Target: Polymerase beta nucleotidyltransferase domain-containing protein.

Target sequence: MPDISQVFETSIRKVKAAVLQTFEDDDVKIVLFGSRARGNAHCTSDIDIGILPQDSCDRKKITALRADLEEMNIPYTVDLVDLSTVSGDFRQKVLDEGEVWKDSISCK

Starting minibinder: SRRRERRQLERLKRQFRVQLRWLRNQVDRGMEVDDAVHLFRSIFELQKDEIRSLSNIREFFEFLRDAIREMPPELRRRLEEVEREFERLLAQ

Predicted complex (target, then binder):
Amino acid sequence: MPDISQVFETSIRKVKAAVLQTFEDDDVKIVLFGSRARGNAHCTSDIDIGILPQDSCDRKKITALRADLEEMNIPYTVDLVDLSTVSGDFRQKVLDEGEVWKDSISCK
Amino acid sequence: SRRRERRQLERLKRQFRVQLRWLRNQVDRGMEVDDAVHLFRSIFELQKDEIRSLSNIREFFEFLRDAIREMPPELRRRLEEVEREFERLLAQ
């Protein structure tokens, strides 16, 4: 019998893989944020993901990824937030508190 | 505030709709109905304090009954029993 923590671990791995693959070739910073930080036993919290493009990025990728996540068949809502469109204070809070999934590195 | 309360209600509705859809898909893919019912109880227990705190708790249970009605018959019957148990405990 699956338990809730295993369901979350499986779900978060699927989400992370899809997000990282979508932006594999982009210069973006990606963070997991919100109340999701440490609880593995809770299936109720949203999965909040912040994406901060460092230069122009095809915003259609974000829209397409949202649709893919909606169809992922996991028991969690995924909120995908374009951090370039939020207030500076909120962006900084997310970047300060979030778990980094992908760090932004300019092409060298 | 009434906006905050409305947002709380709509968030809970969205979460339960996603969770019910997932449970149906798991049963369609071979999960035993008993296991799906157990998971639904576990989900509800984790959220029961938030549900108890709703000023519009009756609207939440109306939504939940409607969403459960869409489940396949065996799962629906079992989830309806769980829903009524929690409604009696939380909403009177």

All structures and binding changes here are computed predictions, unconfirmed by measurement.

Does the binder edit p.Gln47Lys make binding stronger or weaker?

Prediction: Stronger. On the binder's second helix, Gln47 rests against target Thr44. Lysine keeps that contact and adds a hydrogen bond to the Thr44 backbone, which plausibly explains the gain. This candidate becomes the current lead.

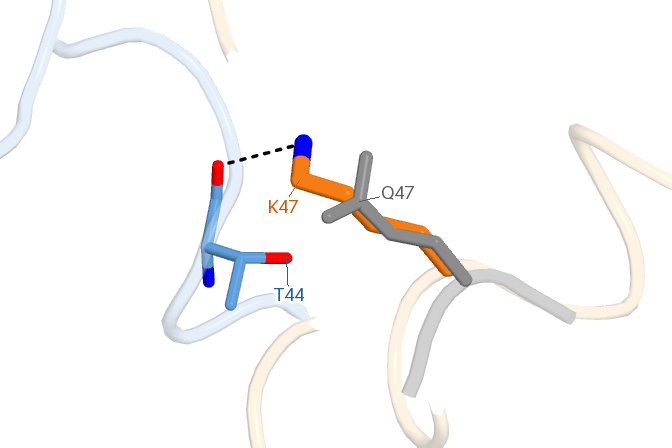
Close-up of p.Gln47Lys beside target Thr44, with the old side chain gray, the new one orange and the target blue. These views use one predicted model apiece and draw its polar contacts as dashes; the text counts only contacts that most of the models share.

Is p.Arg11Lys a stronger binder, a weaker binder or no change?

Prediction: No change. From the first helix, either positive side chain only grazes target Asp46, so little seems to be at stake. The current lead keeps Arg11.

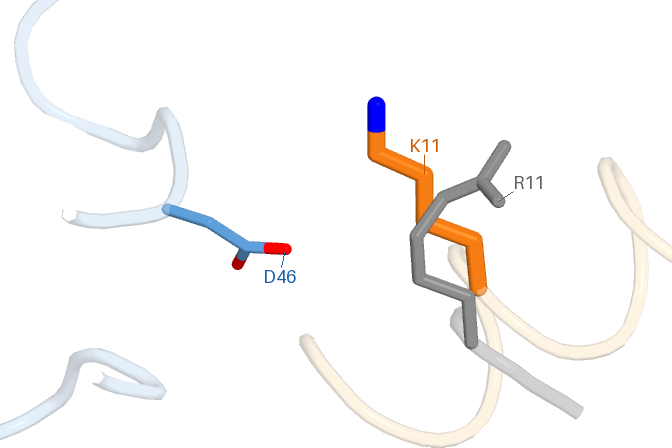
The p.Arg11Lys edit with target Asp46.

How is binding affected by p.Gln19Phe?

Prediction: It isn't, really. This first-helix position still touches target Pro75 but trades a hydrogen bond to its backbone for packing against target Ile4. Binder Leu46 also gains Ile4, while binder Trp22 loses a hydrogen bond to target Asn73. Gains and losses may cancel, and the edit is dropped.

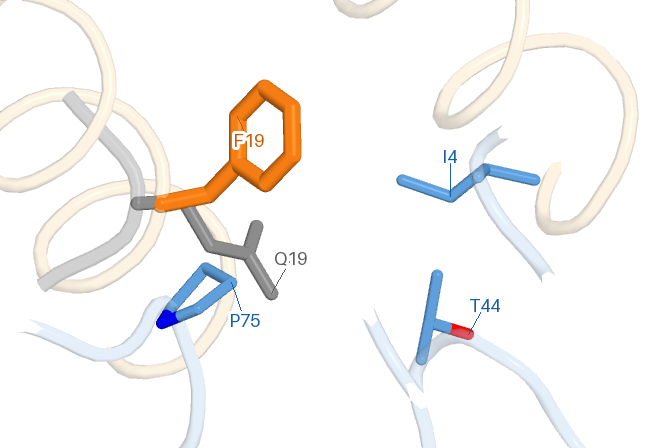
The p.Gln19Phe edit with target Ile4, Thr44 and Pro75.

Is binding stronger or weaker with p.Ser42Phe/p.Lys47Thr?

Prediction: Weaker. On the second helix, Phe42 meets target Ile4 as serine did, but the short Thr47 loses the hydrogen bond to target Thr44 and hardly reaches it. Binder Ile43 and Leu46 lose packing too, although binder Arg14 and Gln15 gain polar contacts. Either edit could be responsible, and neither is kept.

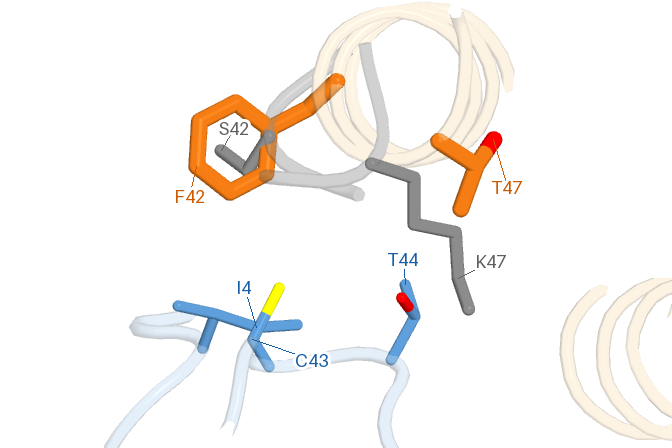
The p.Ser42Phe/p.Lys47Thr edits with target Ile4, Cys43 and Thr44.

Where does p.Arg21Gln/p.Lys47Arg belong: stronger binder, weaker binder or no change?

Prediction: No change. First-helix Arg21 only brushes target Glu70, so glutamine probably forfeits little by losing touch. Arg47, long and positive like lysine, still hydrogen-bonds to target Thr44. The current lead stands.

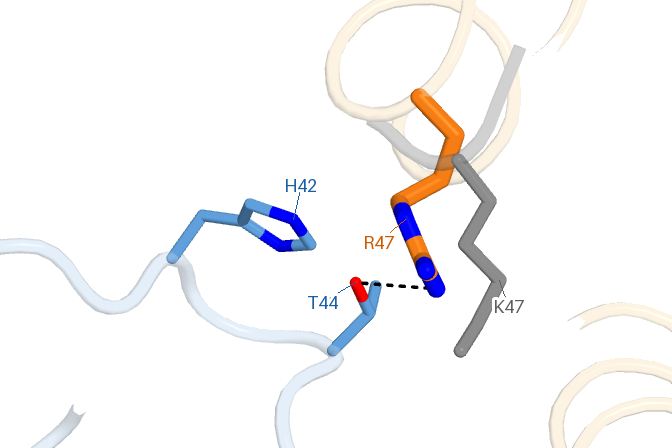
The p.Lys47Arg edit with target His42 and Thr44.

What does p.Asp35Ser do to binding?

Prediction: Very little. Second-helix Asp35 lies against target Met1 and Pro2, whereas serine reaches only Pro2. Binder Lys47 also loses its hydrogen bond to target Thr44, so that bond may not be lysine's whole advantage. Asp35 stays.

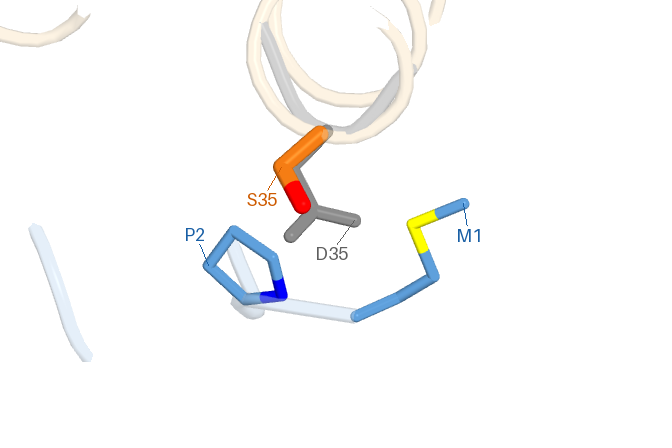
The p.Asp35Ser edit with target Met1 and Pro2.

Which word fits binding with p.Gln19Ile/p.Asp34Glu: stronger or weaker?

Prediction: Stronger. Ile19 gives up the backbone hydrogen bond to target Pro75 but keeps the packing, and second-helix position 34 loses its faint contact with target Met1. Elsewhere, binder Val18 and Leu39 gain packing against target Thr77 and Asp3 respectively, and binder Arg21 hydrogen-bonds to the backbone of target Glu70. The fit may be closer overall, though neither edit can take sole credit. Both enter the current lead.

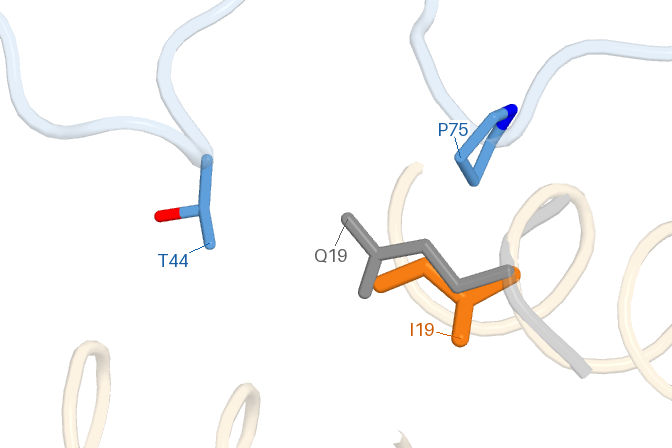
The p.Gln19Ile edit with target Thr44 and Pro75.

Does p.Gln26Tyr give a stronger binder, a weaker binder or no change?

Prediction: A much weaker binder. First-helix Gln26 hydrogen-bonds to target Asn73. With tyrosine, the binder cannot be placed reliably, so its contacts are unknown. A ring may be unable to replace the amide pairing. Gln26 stays.

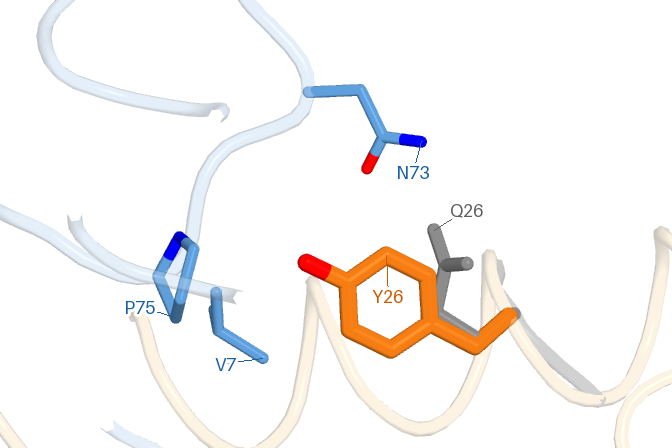
The p.Gln26Tyr variant laid onto the earlier pose, with target Val7, Asn73 and Pro75.

How does p.Ile19Phe affect binding?

Prediction: Negatively. Both side chains sit against target Pro75, but with phenylalanine, binder Arg14 and Val18 leave target Thr77 and binder Arg21 loses its bond to target Glu70. The ring seems to undo part of the closer fit, and it is not kept.

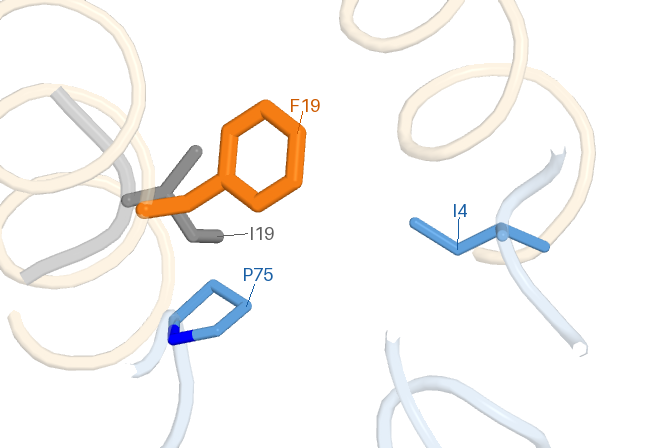
The p.Ile19Phe edit with target Ile4 and Pro75.

Stronger or weaker: how does binding fare with p.Ile19Arg?

Prediction: Stronger. Where isoleucine only leans on target Pro75, arginine also hydrogen-bonds to its backbone, touches target Tyr76 and forms a salt bridge with target Asp46. A long stem with a positive tip appears to suit these rings beside an acid. Binder Arg11 and Arg14 gain contacts along target Thr44 and Ser45, while binder Asn25, Leu46 and Lys47 each give one up. This candidate becomes the current lead.

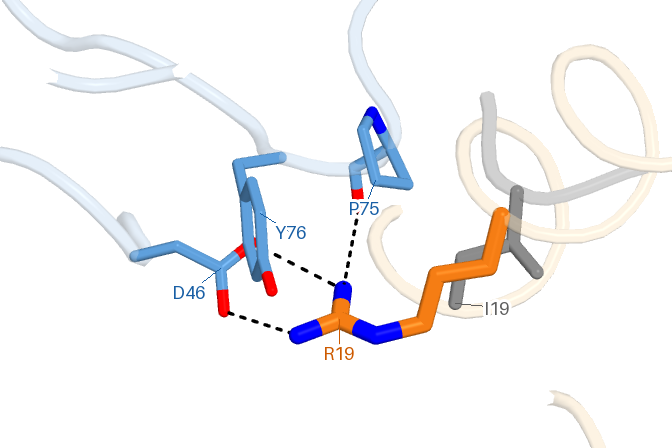
The p.Ile19Arg edit with target Asp46, Pro75 and Tyr76.

Which bin takes p.Gln15Ala/p.Leu39Phe: stronger binder, weaker binder or no change?

Prediction: Weaker binder. On the first helix, alanine loses Gln15's hydrogen bond to target Asp46 and merely grazes target Thr77. On the second, Phe39 keeps target Ile4 but exchanges Pro2 for Thr44 and Pro75. The binder shifts, and its Arg14 swaps partners. The missing bond or the added bulk could be responsible, and both edits are dropped.

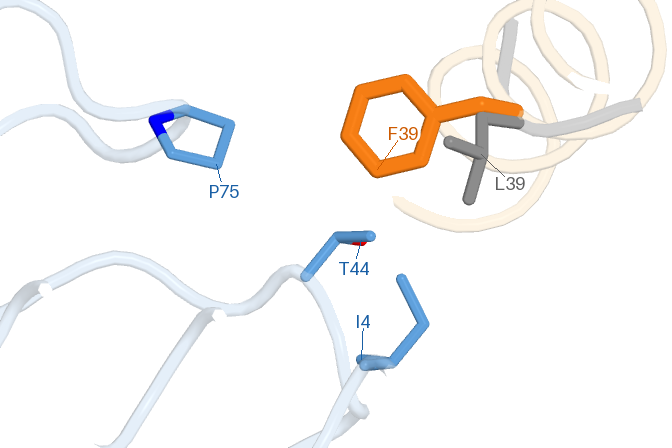
The p.Leu39Phe edit with target Ile4, Thr44 and Pro75, the old binder laid onto the new pose.

How is binding affected by p.Leu46Phe?

Prediction: Very negatively. Second-helix Leu46 rests on target Ile4, whereas phenylalanine contacts target His42 and Thr44. The binder moves, and its Arg11 and Arg14 lose their hold on the target's Thr44–Ser45 stretch, although Arg14 finds other partners. The ring may be too bulky for the earlier arrangement. Leu46 stays.

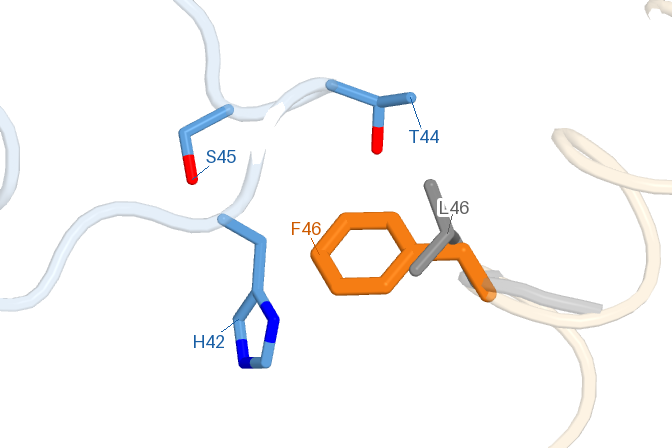
The p.Leu46Phe edit with target His42, Thr44 and Ser45, the old binder laid onto the new pose.

Is binding with p.Leu46Gln stronger or weaker?

Prediction: Neither; about equal. Glutamine meets target Ile4 as leucine does, suggesting that size and shape matter more here than hydrophobicity. The current lead is unchanged.

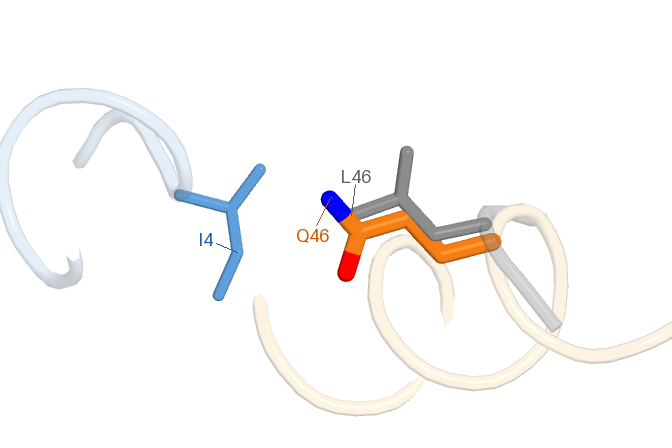
The p.Leu46Gln edit with target Ile4.

Does p.Val18Leu count as a stronger binder, a weaker binder or no change?

Prediction: Weaker binder. Both residues reach from the first helix to target Pro75, Tyr76 and Thr77. Binder Arg14 loses a hydrogen bond to target Ser45, but otherwise the contacts do little to explain the decline. Val18 stays.

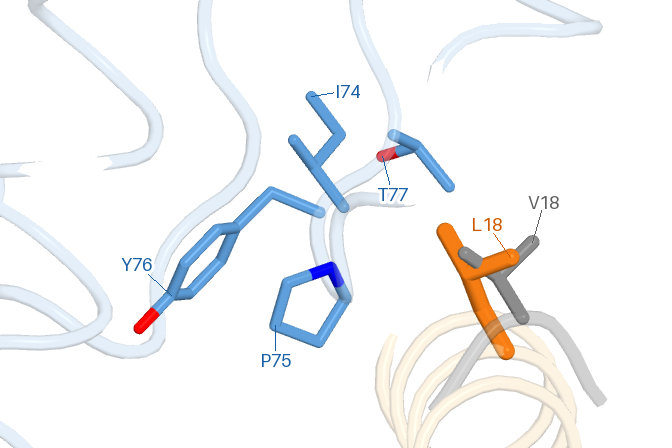
The p.Val18Leu edit with target Ile74, Pro75, Tyr76 and Thr77.

How does binding respond to p.Val18Leu/p.Ser42Trp?

Prediction: Very negatively. Leu18 keeps only target Thr77, while Trp42 touches target Ile4 as serine did. Binder Arg19 loses target Tyr76, and binder Arg14 and Gln26 lose hydrogen bonds to target Thr44 and Asn73. The drop exceeds that of p.Val18Leu alone, so tryptophan's bulk probably adds harm. Neither edit is kept.

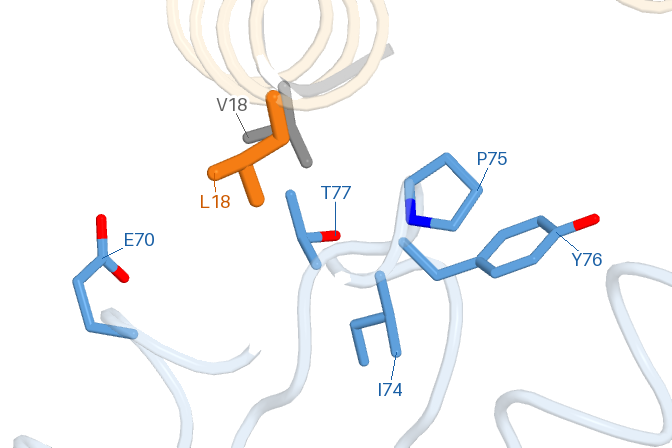
The p.Val18Leu edit with target Glu70, Ile74, Pro75, Tyr76 and Thr77.

Does p.Gln26His leave binding stronger or weaker?

Prediction: Much weaker. Histidine scarcely reaches target Asn73 and loses glutamine's hydrogen bond to it. Binder Arg14 loses its bonds to target Thr44 and Ser45, and binder Arg19 parts from target Tyr76. As with tyrosine, a ring seems a poor substitute for the flexible amide. Gln26 stays.

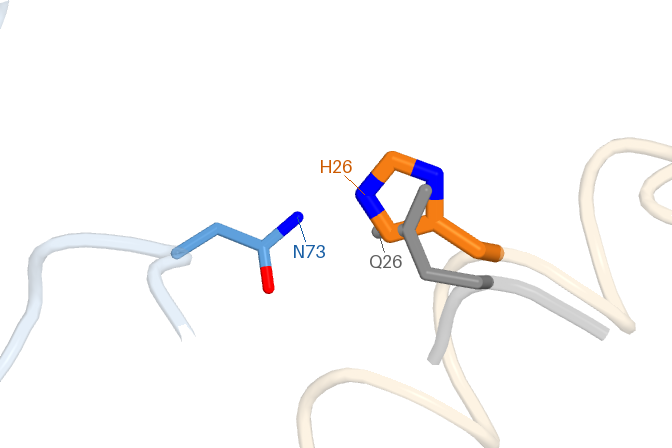
The p.Gln26His edit with target Asn73.

Which candidate is best overall?

Prediction: The one carrying p.Gln19Arg/p.Asp34Glu/p.Gln47Lys, which has a confidently modelled interface and is expected to bind far better than the start.

Its sequence: SRRRERRQLERLKRQFRVRLRWLRNQVDRGMEVEDAVHLFRSIFELKKDEIRSLSNIREFFEFLRDAIREMPPELRRRLEEVEREFERLLAQ

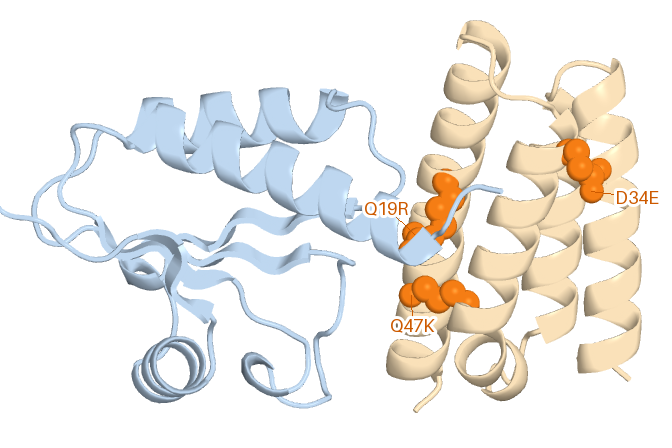
The whole final complex, with the target pale blue, the binder pale orange and side chains that differ from the start as orange spheres.

What does this target want from a binder?

The predictions favor two helices gripping mostly target loops. On the first, they favor arginine at 19 spanning target Asp46, Pro75 and Tyr76, compact valine at 18, and glutamine at 26 paired with target Asn73. Around these, binder Arg11, Arg14 and Gln15 engage target Thr44 through Asp46, binder Trp22 covers target Val7 and Asn73 through Pro75, and binder Asn25 also bonds to Asn73.

On the second helix, they favor a long positive side chain at 47, where lysine ends up in a salt bridge with target Asp46. Binder Asp35, His38 and Leu39 hold the target's N-terminus, while small Ser42 and a medium-sized residue at 46 meet target Ile4.

The predictions argue against aromatic rings at binder positions 19, 26 and 46, and against leucine at 18. Large rings at 39 or 42, alanine at 15 and threonine at 47 also look unfavorable, though each appears only alongside another edit.